# Tuning a nanobody against an Mth938-like protein

The target is an Mth938-like domain-containing protein from *Caldichromatium japonicum*, and the binder is a nanobody. All structures and binding effects described here are computed, and none has been measured.

Target sequence: MKFAEIEQTEGHLVEAHGPGWVRISGQRYTQGLILTPAEIVSPWGPACASELDLEHLLDLTRFAPEVILIGTGQTTALLDPLLQAPFIQQRIGVEWMTTAAACRTYNILVAEGRRVVAALIID

Starting nanobody: QVQLQESGGGLVQPGGSLRLSCAASGDVSSIEDVGWYRQSPGKQRELVATIDSGGYANHVYSVKGRFTISRENAKNAWYLQMNSLKPEDTGVYYCHAGTFTGKDSWGQGTQVTVSS

Residues are numbered sequentially along each chain, not by an antibody scheme.

In the starting model, nanobody Glu32 and Asp33 in CDR1 and Asp104 in CDR3 form salt bridges with Arg104 on a target helix. CDR2 lies against target Thr76, Glu95 and Trp96. The framework takes part too: Tyr37 and Trp106 join His96 of CDR3 against target Ile108, while Gln44 and Arg45 hold target Glu112 and Arg114.

## Binder Tyr56 and the loops facing target Arg104

Y56F removes the hydroxyl from CDR2 Tyr56, which rests against target Thr76, Leu78 and Trp96 and hydrogen-bonds to Trp96. Predicted affinity stays about the same. Phe56 keeps only the Thr76 contact, suggesting that the hydrogen bond adds little. The starting design remains the best so far.

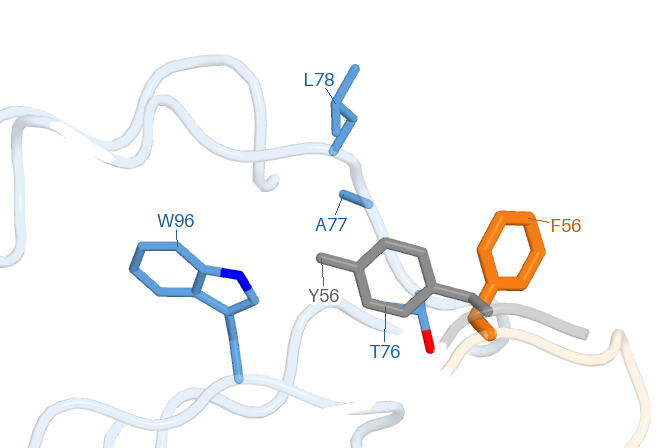
Y56F near target Thr76, Leu78 and Trp96, with the old side chain gray, the new one orange and target residues blue. In every panel, a dashed line is a polar contact in that particular model; the text counts only contacts that most of the models share.

D33L/F100Y changes Asp33, which touches target Ala101 and pairs with Arg104, and CDR3 Phe100, which only grazes Arg104. The change badly hurts predicted binding and is dropped. No reliable pose emerges. Leucine cannot form a salt bridge, a plausible cause, though either mutation could contribute.

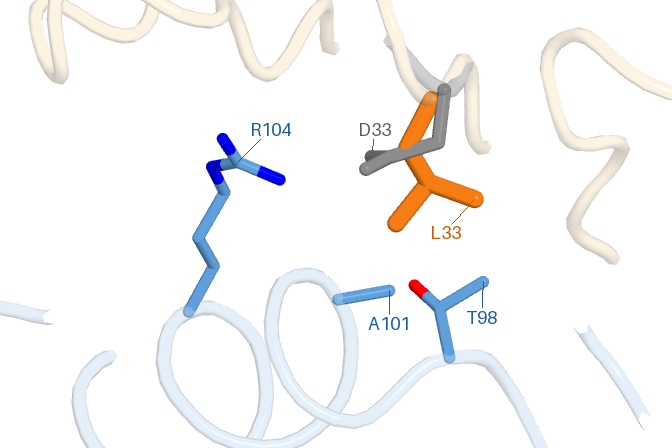
D33L overlaid on the earlier pose, near target Ala101 and Arg104.

Y56T/G98A replaces the ring beside target Thr76 and Trp96 and adds a methyl to CDR3 Gly98, which just brushes target Arg104. Relative to the best design so far, predicted binding deteriorates, and the mutant is set aside. Its placement is uncertain. Lost aromatic packing or crowding at position 98 could be responsible.

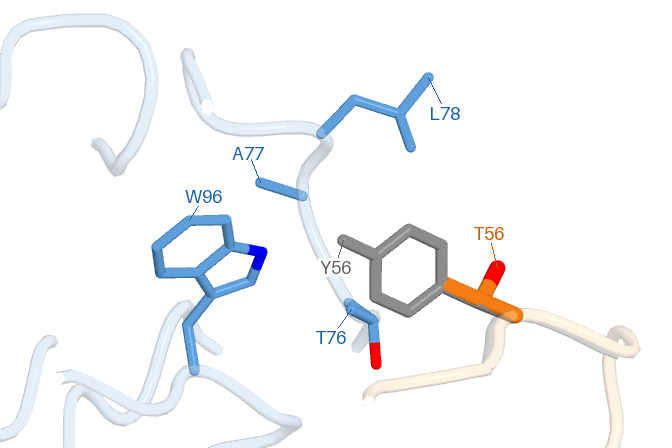
Y56T overlaid on the earlier pose, near target Thr76, Leu78 and Trp96.

Y56D/G98R puts charges at the same two sites, facing target Trp96 and Arg104 respectively. In short, the prediction is much worse, and neither mutation is kept. There is no dependable pose. Aspartate offers little packing surface and the new arginine may repel target Arg104, but the effects cannot be separated.

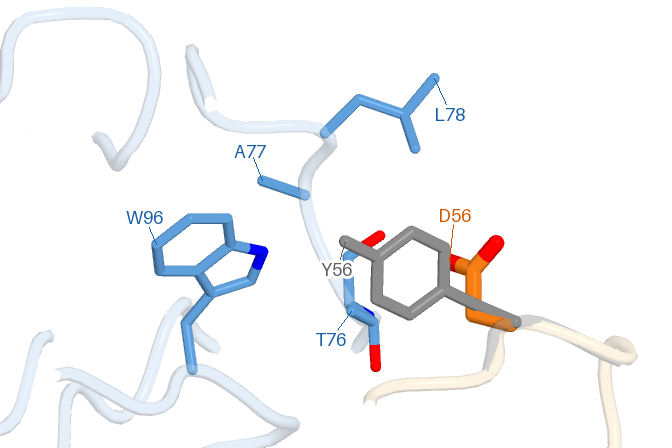
Y56D overlaid on the earlier pose, near target Thr76, Leu78 and Trp96.

D33E lengthens the acid that contacts target Ala101 and Arg104 by one carbon. This mutant is predicted to associate far less readily and is discarded. The model cannot place it with confidence. Since the charge is preserved, the site probably demands aspartate's shorter reach as well.

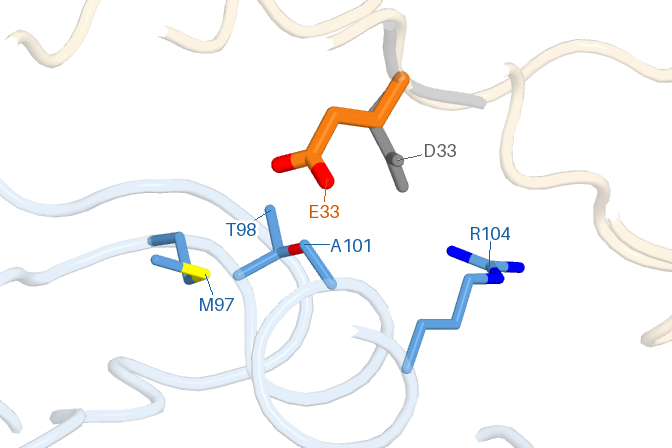
D33E overlaid on the earlier pose, near target Met97, Ala101 and Arg104.

D33G removes the side chain touching target Ala101 and Arg104 altogether. Predicted affinity falls sharply, so Asp33 stays. Again no pose is trustworthy. Together with the glutamate result, this suggests that a precisely placed carboxylate anchors CDR1.

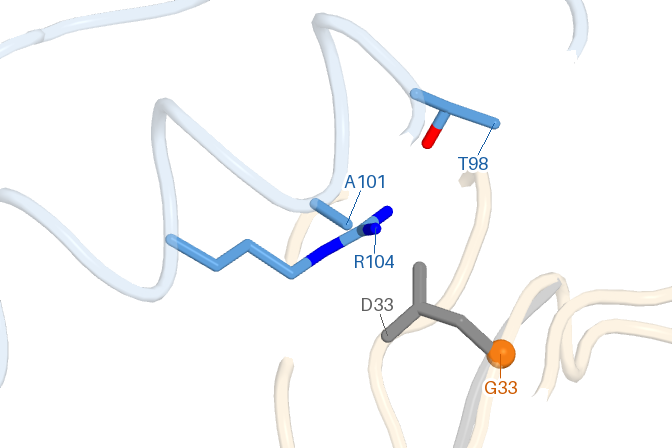
D33G overlaid on the earlier pose, near target Ala101 and Arg104.

G98L puts a bulky hydrophobic side chain where glycine skims target Arg104. The change greatly hurts predicted binding and is rejected. With no settled pose, the cause is an inference: there may be no room here, or the loop may need glycine's flexibility. Either would fit the alanine and arginine mutants too.

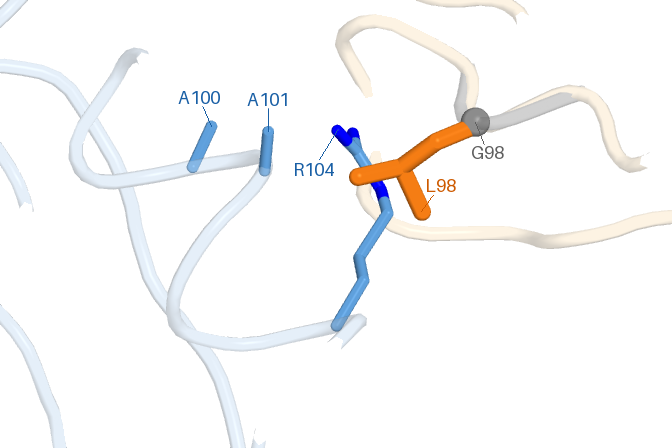
G98L overlaid on the earlier pose, near target Ala100, Ala101 and Arg104.

## The target's Glu95 strand and neighboring contacts

G54K/N58H alters two CDR2 residues: Gly54, which has no consistent target contact, and Asn58, which hydrogen-bonds to target Glu95. Predicted binding improves, and this mutant becomes the best design so far.

His58 keeps the hydrogen bond and also presses against target Glu95 and Trp96, while Lys54 only skims Thr75. Elsewhere, binder Leu47 gains contact with Glu95, and binder Lys64 loses its hydrogen bond to target Gln84. Histidine's flat, polar ring may suit this strand by combining packing with hydrogen bonding, although neither mutation is tested alone.

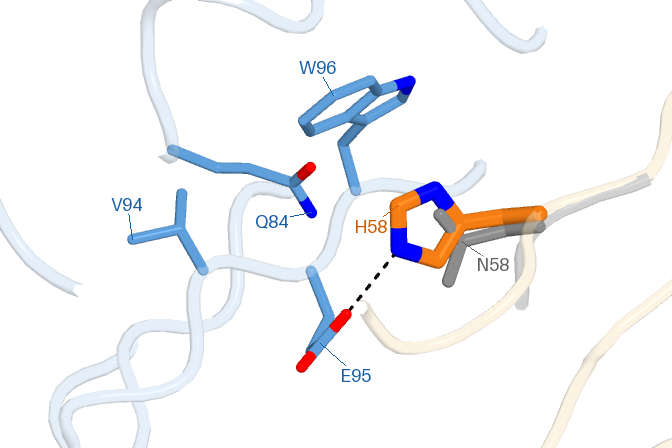
N58H near target Val94, Glu95 and Trp96.

T99Y enlarges CDR3 Thr99, whose backbone hydrogen-bonds to target Arg104. In a word, the prediction is neutral, and Thr99 stays for now. Tyr99 keeps that bond, probably because it needs no particular side chain. Binder Asp104 loses its salt bridge to target Arg104 at no evident net cost.

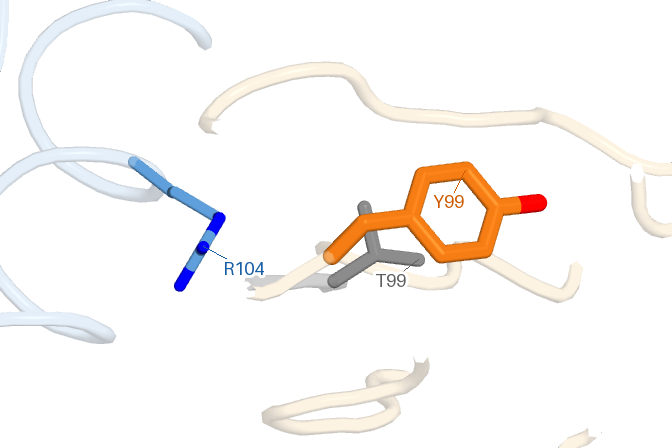
T99Y beside target Arg104.

D52F replaces CDR2 Asp52, a hydrogen-bond partner of target Thr76, with an aromatic ring. The mutant is expected to associate much less readily and is not kept. It has no convincing pose. Phenylalanine cannot make that hydrogen bond and may be too large for the site.

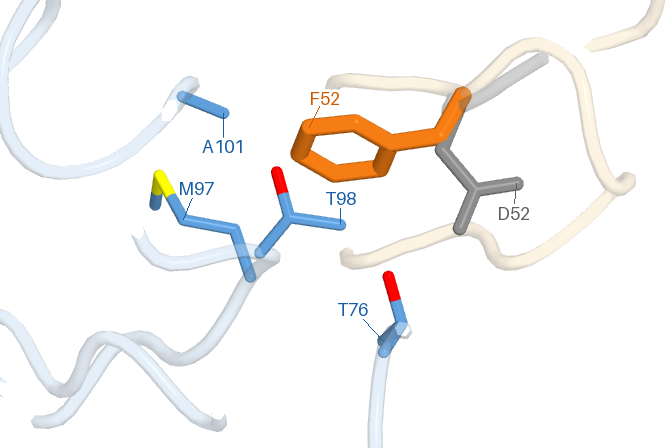
D52F overlaid on the earlier pose, near target Thr76, Met97 and Ala101.

Y56L/H58Y changes Tyr56, which now rests only on target Thr76, and His58, which contacts Glu95 and Trp96. Predicted affinity drops steeply, and both mutations are dropped. The pose is unreliable. Leucine may be a poor substitute for a flat ring, tyrosine may overfill position 58, or both.

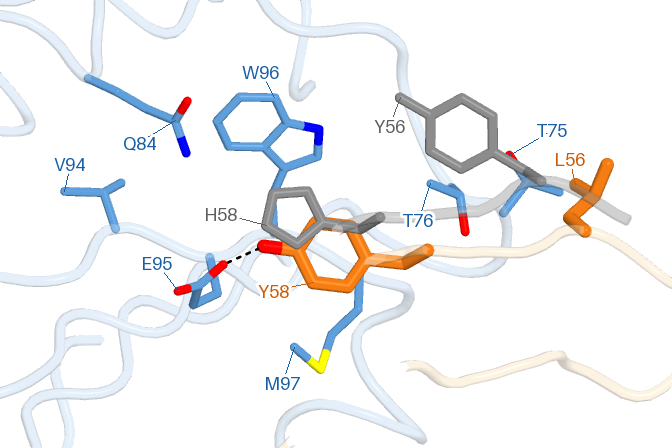
Y56L/H58Y near target Thr76, Glu95 and Trp96.

## The acids around target Arg104

D104G removes the CDR3 aspartate that forms a salt bridge with target Arg104. The change helps predicted binding and is carried forward. Gly104 makes no lasting target contact, so the contacts do not explain the gain. Perhaps the two CDR1 acids already satisfy the arginine, and glycine lets CDR3 relax.

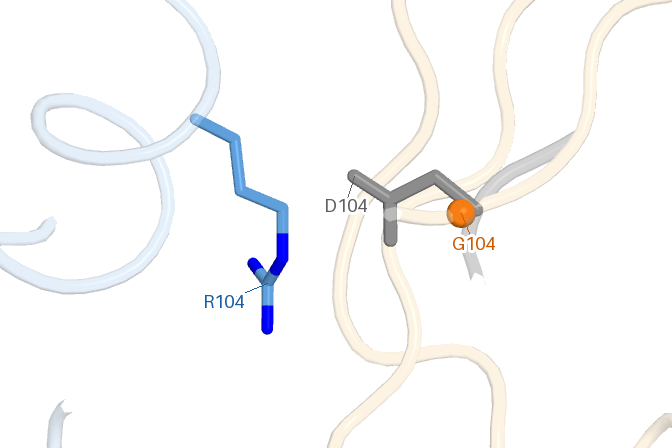
Binder mutation D104G beside target Arg104.

E32D shortens CDR1 Glu32, another salt-bridge partner of target Arg104. Relative to the best design so far, predicted binding improves, and the mutation is kept. Asp32 retains the salt bridge and also packs against the arginine. A shorter, less flexible acid probably makes a snugger fit.

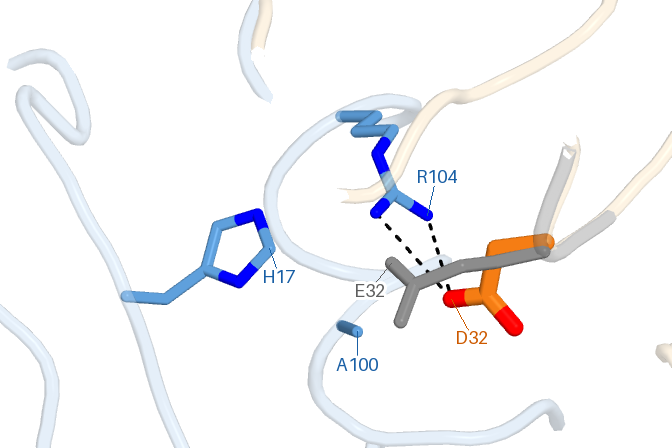
E32D near target His17, Ala100 and Arg104.

## CDR2 and CDR3 side chains near target Thr76, Met97 and Arg104

Y56S swaps the ring resting on target Thr76 for a small polar group. Summed up, the prediction is far worse, and Tyr56 stays. No clear pose is found. This single mutation points to the ring as the important feature, consistent with phenylalanine being tolerated and with the poorer mutants carrying threonine, aspartate or leucine.

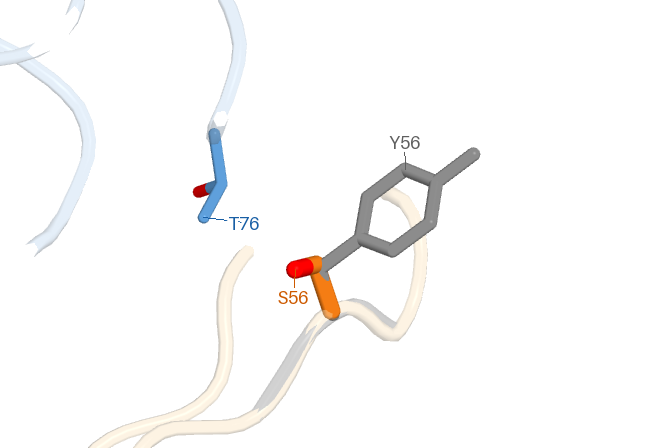
Y56S overlaid on the earlier pose, beside target Thr76.

T50G strips the side chain from CDR2 Thr50, which makes only slight contact with target Met97. The mutant is predicted to associate far less readily and is discarded. Its pose is uncertain, and so small a contact does not explain the loss. Threonine may help maintain the shape of CDR2.

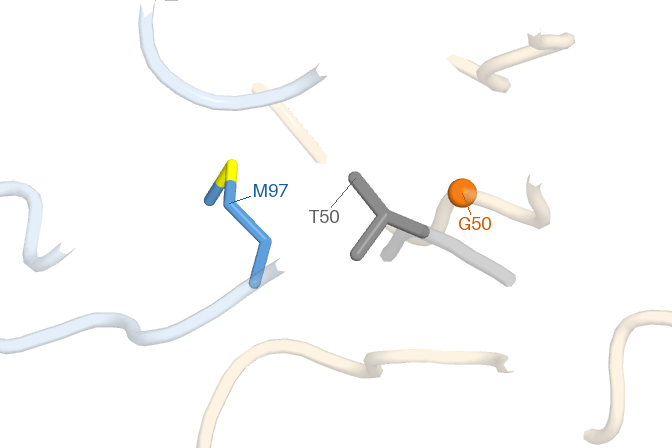
T50G beside target Met97.

T99L places leucine at the CDR3 position whose backbone bonds to target Arg104. Predicted affinity goes up, and the mutation is kept. Leu99 makes the same backbone bond and no new contact, so the contacts leave the gain unexplained. An effect on loop shape is possible, though the neutral tyrosine result suggests that bulk alone is not enough.

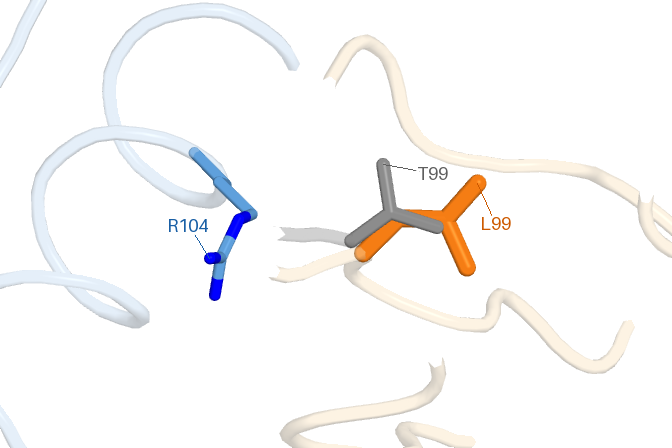
T99L beside target Arg104.

## The assembled interface

The best design overall carries E32D/G54K/N58H/T99L/D104G. It is predicted to bind far better than the start, and its interface is modelled with confidence.

Final nanobody: QVQLQESGGGLVQPGGSLRLSCAASGDVSSIDDVGWYRQSPGKQRELVATIDSKGYAHHVYSVKGRFTISRENAKNAWYLQMNSLKPEDTGVYYCHAGLFTGKGSWGQGTQVTVSS

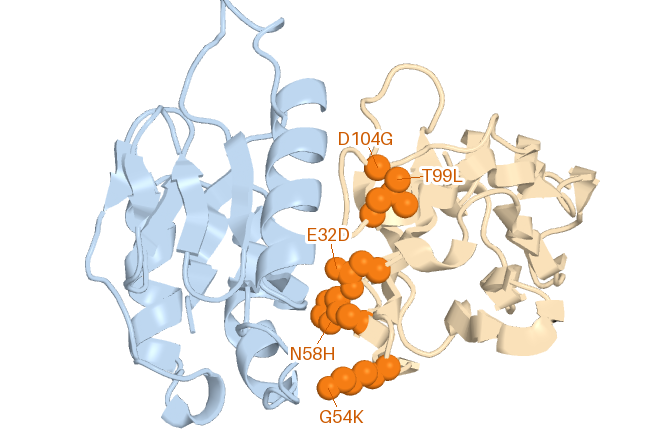
The whole final complex, with the target pale blue, the binder pale orange and side chains that differ from the start as orange spheres.

## What this target wants

Around target Arg104, the predictions favor short acids at binder positions 32 and 33, backed by a backbone hydrogen bond from position 99, where leucine does best of the residues tried. Glycine is preferred at binder positions 98 and 104, so more salt bridges are not automatically better.

In CDR2, they favor Thr50, a hydrogen-bonding Asp52 and an aromatic ring at 56 beside target Thr76. His58 against target Glu95 and Trp96 is favored in combination with Lys54. The modelled interface also uses binder Tyr37, His96 and Trp106 on target Ile108, Gln44 and Arg45 on Glu112 through Arg114, Leu47 and Val60 on Glu95, and Tyr61 on Ile88, although none of these is varied.

The predictions argue against lengthening or removing Asp33, adding bulk at 52 or 98, losing the ring at 56, and trimming Thr50 just because it hardly touches the target.